# Tuning a minibinder against an Arabidopsis PH domain

The surface this binder covers is part loop and part sheet. The loop displays an aspartate, a tyrosine and an isoleucine in a row, while the neighbouring strands carry a cluster of arginines and several hydrophobic side chains. Both belong to our target, the PH domain of Pleckstrin homology domain-containing protein 1 from Arabidopsis thaliana.

Target sequence: NPERSGWLTKQGDYIKTWRRRWFVLKRGKLLWFKDQAAAGIRGSTPRGVISVGDCLTVKGAEDVVNKPFAFELSSGSYTMFFIADNEKEKEEWINSIGRSIV

The starting design, a helical minibinder of 75 residues: GLTNAEIIRLYKRLALTADAEALRKVIKALVDFHNRIKGAGLLTEEYLELFEDLDYAMDQRARENAEEEERARRQ

The predicted pose of the binder on its target:
Amino acid sequence: NPERSGWLTKQGDYIKTWRRRWFVLKRGKLLWFKDQAAAGIRGSTPRGVISVGDCLTVKGAEDVVNKPFAFELSSGSYTMFFIADNEKEKEEWINSIGRSIV
Amino acid sequence: GLTNAEIIRLYKRLALTADAEALRKVIKALVDFHNRIKGAGLLTEEYLELFEDLDYAMDQRARENAEEEERARRQ
């Protein structure tokens, strides 16, 4: 069972438009899917996946992207940006991902 | 004229065949187009599925390019 799952809006990695994705944090990995139904299909391929252990920081990013409830996840080579639905969700995602980094 | 779905398919083909210099222009045009479609309220399910296919293809290309660059740097 995942440590946390839910909707976030993620900036695209290459095409930097904002897209809503269903995220699943489990077993040191952050996965995202088109929607919750796609995540529930056994054996489905996630839209993307990263190893959280390769990341260095997770922190608020509202000033960086000028969006309320935004946060970032950084590695040595890239930074990903996310927007949560509210402040509580933002803080809970940061905390959950932060625990997985440590 | 072309439908928005046909236009997004064209952008996918252009983005997958562009060299590095042309790719930057194609991506800028694509983002501008997407934002116009979004602002016009024309994000249909068909369009969004095609945009997802494009986005996935570009993420794969970016990963492949990064791996090639890293390998070249180590040599």

None of these binders has been made or tested; all structures and binding effects are computed.

At the start, the binder's second and third helices rest against target loop residues Y14 and I15, and acidic side chains on helix 3 face target R19, R21 and R47. Each mutant is built from, and compared with, the best design so far, called the parent.

## 1. E49D/E67R

Is predicted binding diminished in the E49D/E67R mutant? No, it is greatly enhanced. On helix 3, binder E49 has no steady contact, but the shorter D49 forms salt bridges with target R19 and R21 and a backbone hydrogen bond to R47. Position 67 makes no lasting contact either way.

The binder also shifts, bringing its E45 to target R19 and taking its D55 away from R21 and R47. A better fit to the arginines is a plausible cause, though neither swap is tested alone. Both carry forward.

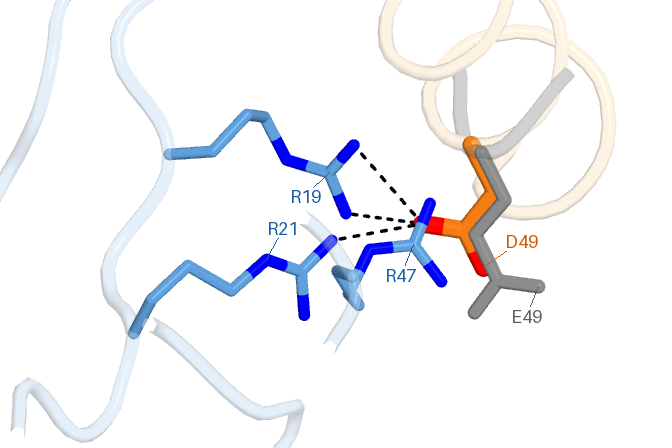
E49D beside target R19, R21 and R47, with the old binder laid onto the new pose, the old side chain gray, the new one orange and target residues blue. The close-ups each come from a single predicted structure, whose polar contacts are dashed; the description keeps to bonds found in a majority of the models.

## 2. L48E/D55N

Does L48E/D55N still hold onto the target as well as the parent? No, it is predicted to hold on far less well. On helix 3, binder D55 hydrogen-bonds to the backbone of target D13, Y14 and I15. N55 keeps the bonds to Y14 and I15 but loses touch with G12 and D13, while position 48 retains its backbone bond to target R19. A carboxylate may suit the loop's backbone NH groups better than an amide does, although L48E could share the blame. The parent stays.

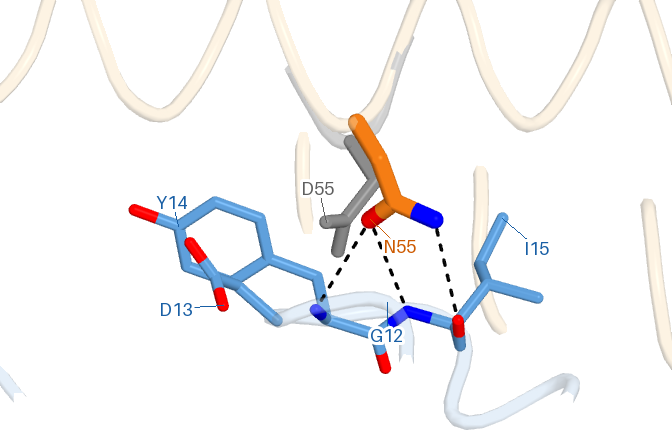
D55N with target G12, D13, Y14 and I15.

## 3. Y11R/D59A

How does Y11R/D59A change binding? It leaves predicted binding about as is. Binder D59, on helix 3, sits against the like-charged target D13, and alanine keeps that contact without the charge. Position 11, on helix 1, stays out of the interface. Removing a repulsion looks helpful, yet the pair brings no net gain and is not kept.

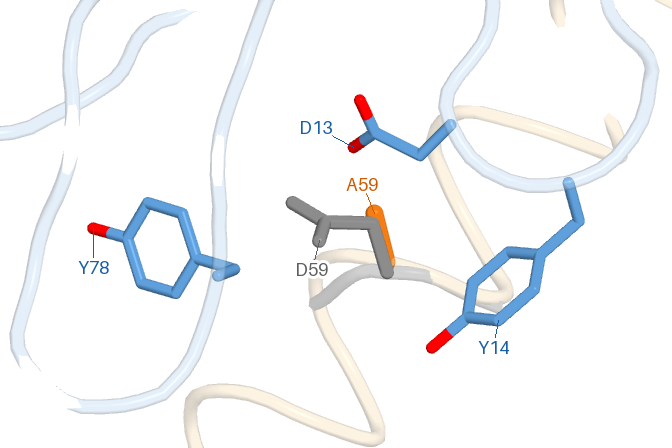
D59A with target D13, Y14 and Y78.

## 4. I7Q/D59A

Is I7Q/D59A a stronger binder? Yes, it is modelled as stronger. Binder A59 again rests against target D13, and this time binder R63 gains a salt bridge to that aspartate. Position 7, on helix 1, has no steady contact before or after. Relief of repulsion may contribute, but mutant 3 has D59A too, so that swap cannot take sole credit. Both swaps join the parent.

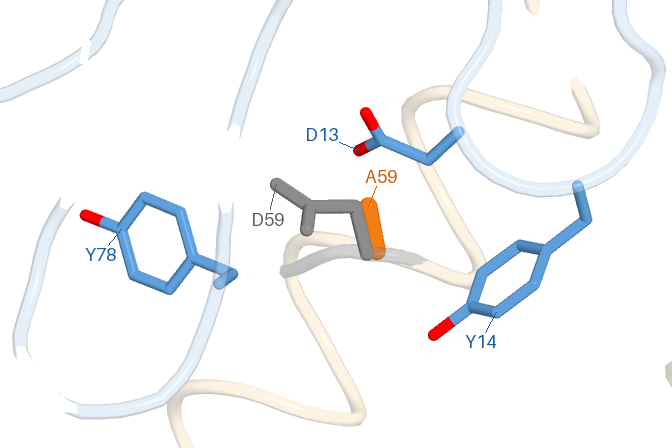
D59A in this mutant, near target D13, Y14 and Y78.

## 5. H34Y

True or false: with H34Y, the binder no longer binds as well as the parent? False; its predicted binding is about the same. Binder H34, on helix 2, touches target I15, and the larger tyrosine reaches T17 as well. The extra contact brings no evident benefit, and histidine stays.

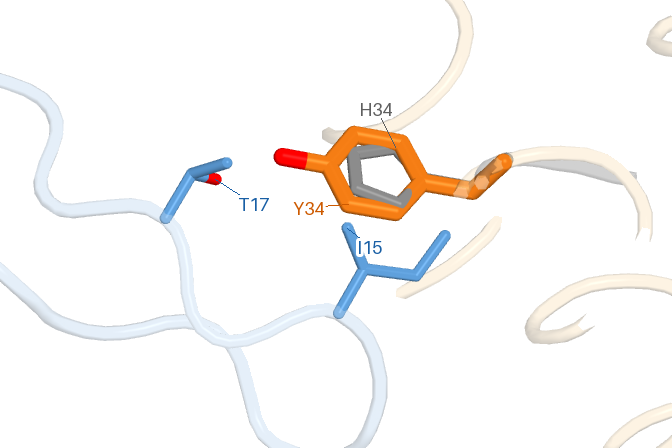
H34Y with target I15 and T17.

## 6. A59K

Does A59K bind the target less or more avidly than the parent? Far less avidly, by prediction. A lysine near target D13 sounds attractive, but K59 gives up alanine's contact there and finds no stable partner. Binder E52 also loses its grip on target R19, and binder Y56 leaves target W32. The long side chain probably lacks room and disturbs the seating of helix 3. Alanine stays.

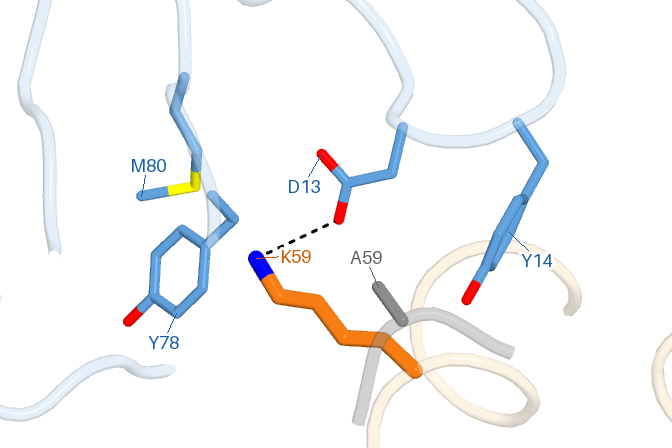
A59K with target D13, Y14, Y78 and M80.

## 7. E52Q

Is binding diminished in the E52Q mutant? Yes, computed binding is diminished. Binder E52, on helix 3, forms salt bridges with target R19, R21 and R47. Glutamine still lies against R19 but makes none of those bridges. Because the two side chains are so close in size, the missing charge is the likely cause. The swap is dropped.

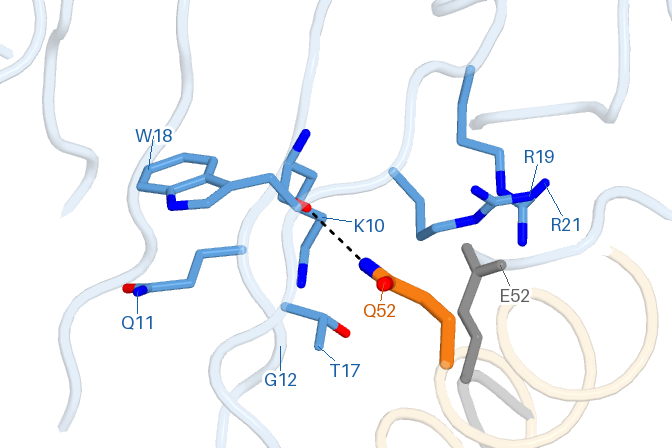
E52Q with nearby target residues, including T17, R19 and R21.

## 8. I27K/H34Y

Does I27K/H34Y hold onto the target as well as before? No, it is expected to hold on less well. On helix 2, lysine touches target Y14 as I27 does, but binder V31 loses its contact with that ring. Y34 again adds target T17. Since H34Y alone is neutral, suspicion falls on I27K, which puts a flexible, charged side chain into a hydrophobic contact. Neither is kept.

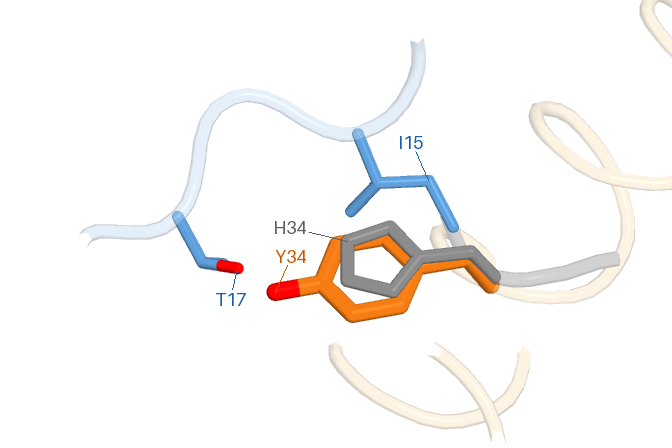
The H34Y half of the pair, with target I15 and T17.

## 9. E52K

What does E52K do to binding? It sharply erodes predicted binding. Lysine finds hydrogen bonds to target I15 and T17 and still touches R19, but the glutamate's salt bridges are gone. The loss is larger than with glutamine, as would be expected from placing a positive charge among arginines. E52 stays.

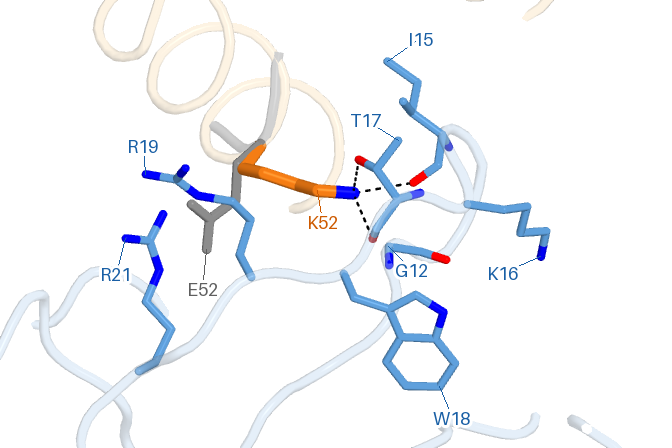
E52K with target residues including I15, T17, R19 and R21.

## 10. L30A

Is the L30A mutant a stronger binder? Yes, it is predicted to be stronger. Binder L30, on helix 2, presses against target I15, whereas alanine only grazes it. Meanwhile binder M58 gains a contact with I15. Trimming the leucine may let the loop settle against helix 3. L30A carries forward.

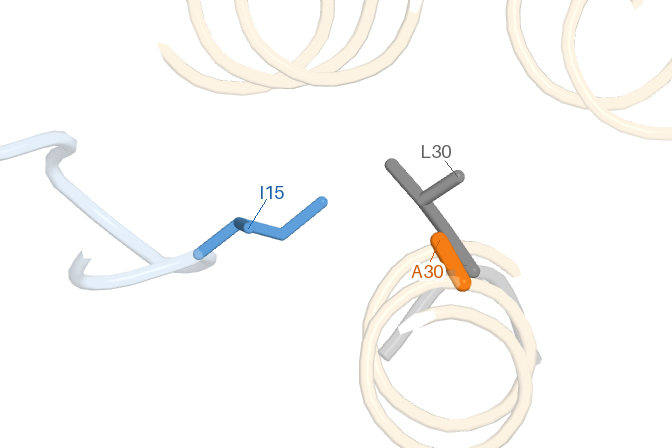
L30A beside target I15.

## 11. V31A

True or false: V31A binds less well than the parent? False; it is modelled to bind about as well. Binder V31, on helix 2, leans on target Y14, while alanine just brushes Y14 and I15. Binder L54 picks up contact with I15, which may offset the loss. The parent keeps valine.

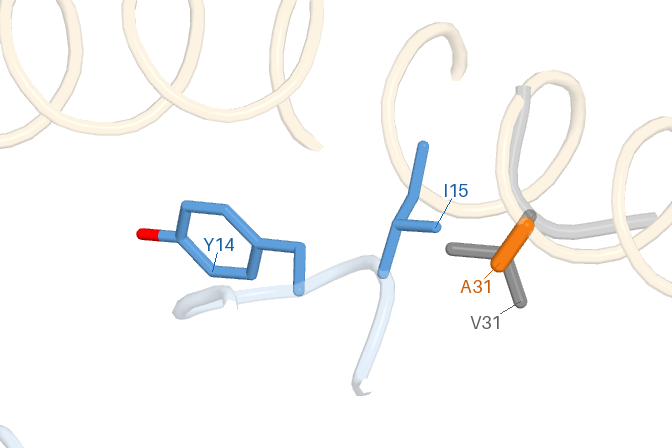
V31A with target Y14 and I15.

## 12. L48H

Does L48H bind less or more avidly? About equally avidly, by computation. Leucine and histidine both lie against target R19 from helix 3, so this contact does not seem to require an aliphatic side chain. The parent is unchanged.

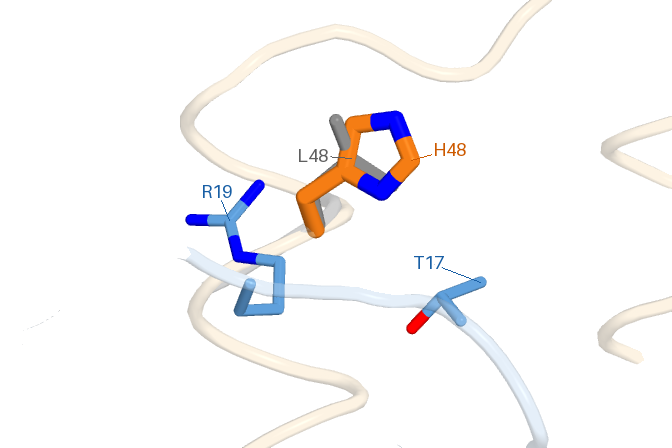
L48H with target T17 and R19.

## 13. L16K/H34Y

Is binding diminished by L16K/H34Y? No, predicted binding is essentially unchanged. Binder position 16, on helix 1, has no steady contact as leucine or lysine. Y34 touches target T17 as well as I15, once more without a payoff. Neither swap carries forward.

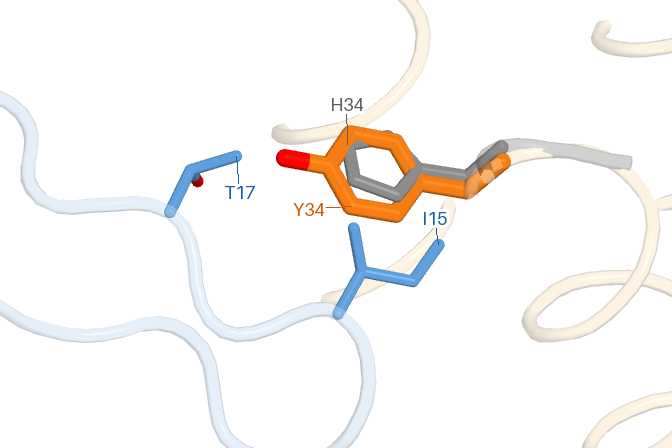
H34Y in this mutant, beside target I15 and T17.

## 14. D55K/M58Q

Does D55K/M58Q still hold on as well as the parent? No, its predicted hold is far weaker. In the parent, binder D55 hydrogen-bonds to the target loop's backbone while M58 covers Y14 and I15. The mutant cannot be placed on the target with confidence, so its contacts are unknown. Lysine's side chain cannot accept those hydrogen bonds and glutamine is more polar than methionine, so either swap could be responsible. Both are dropped.

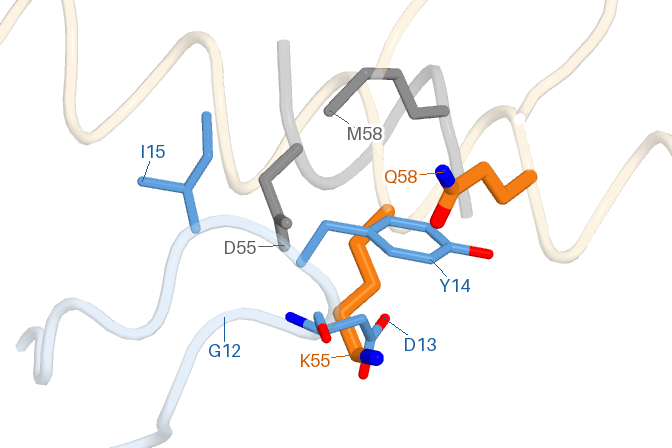
D55K/M58Q laid onto the parent's pose, with target G12, D13, Y14 and I15.

## 15. I27F

How does I27F change binding? It erodes modelled binding. Phenylalanine keeps isoleucine's contact with target Y14, but binder V31 loses its own, just as in the mutant carrying I27K. Hydrophobicity alone seems insufficient: isoleucine's compact shape may be what lets both binder residues share the ring. I27 stays.

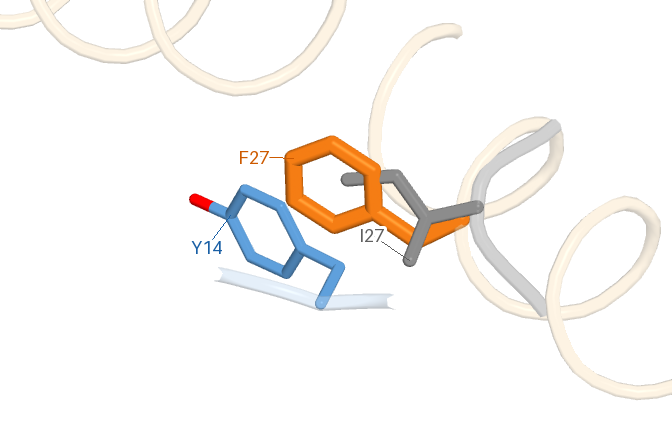
I27F beside target Y14.

## 16. L54R

Is L54R a stronger binder? No, it is predicted to be far weaker. Binder L54, on helix 3, makes only glancing contact with target I15, yet the arginine mutant has no reliable bound arrangement. So slight a contact does not explain the loss. Perhaps a long, charged side chain disrupts the hydrophobic surroundings of I15 or the binder's own fold. Leucine stays.

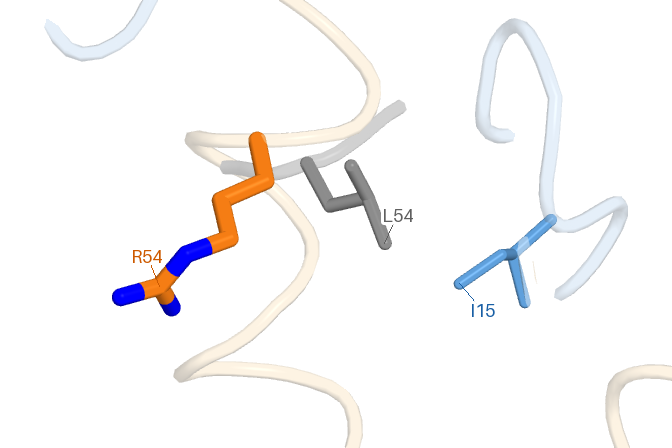
L54R beside target I15.

## 17. D55R/A59H

True or false: D55R/A59H no longer binds as well as the parent? True; its computed binding is much worse. R55 forms a salt bridge with target D13 and reaches M80 and V49, but the aspartate's hydrogen bonds to the loop backbone disappear. Position 59 moves from target D13 to V49, the binder shifts, and its Y56 lets go of target W32 and V49. Pairing charges with D13 apparently cannot repay these losses, though the swaps' effects are not separated. Neither is kept.

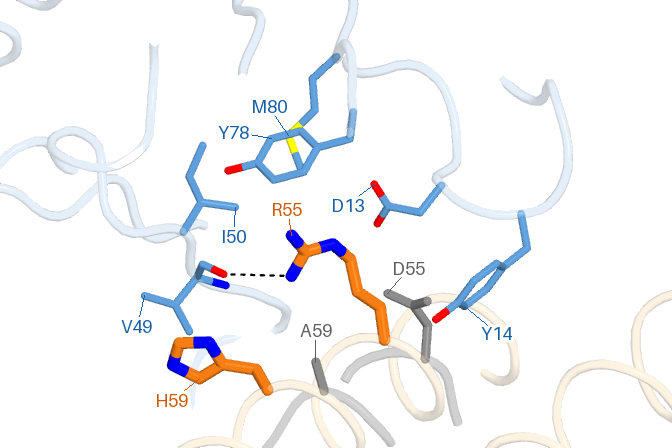
D55R/A59H, with the old binder laid onto the new pose, near target residues including D13, Y14, V49 and M80.

## 18. H34Y/D53A

Does H34Y/D53A bind less or more avidly than the parent? About equally avidly, the prediction says. Alanine removes the salt bridge from binder D53, on helix 3, to target R47, while Y34 adds its usual contact with T17. That bridge looks dispensable, unless the tyrosine masks a cost. The parent stays.

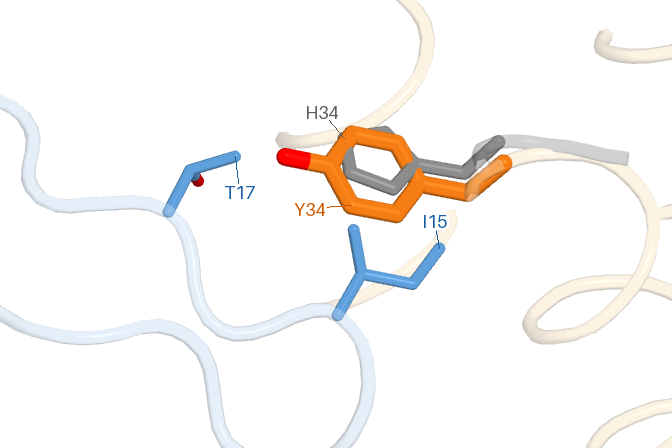
H34Y from this pair, with target I15 and T17.

## The best design and what the target wants

The best design combines I7Q/L30A/E49D/D59A/E67R, from mutants 1, 4 and 10, and is predicted to bind far better than the start.

Its sequence: GLTNAEQIRLYKRLALTADAEALRKVIKAAVDFHNRIKGAGLLTEEYLDLFEDLDYAMAQRARENAREEERARRQ

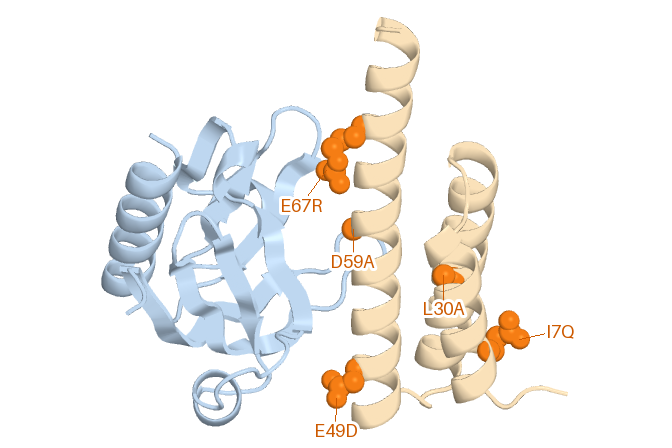
The final complex, with the target pale blue, the binder pale orange and side chains that differ from the start as orange spheres.

The predictions favor an acidic face on helix 3 opposite target R19, R21 and R47. Binder E52 has the clearest support, since neutralizing it hurts and reversing its charge hurts more. D49 and E45 join the same network, while D53 appears optional.

At the target loop, they favor aspartate at binder position 55, bonded to the backbone despite the nearby charge of target D13. Around target Y14 and I15, the preferred binder has hydrophobic I27, F51, L54 and M58, with a small alanine at 30. Further along helix 3, A59 fits against target D13 and R63 supplies the opposite charge, while binder Y56 rests on target W32. F51, Y56 and R63 are never varied, so their importance is inferred from contacts alone.

The changes to avoid are a positive charge at binder position 52, 54 or 59, and probably at 55, and a bulky or charged replacement for I27. Positions 31, 34 and 48 tolerate the alanine, tyrosine and histidine tried there, respectively, but with no predicted gain.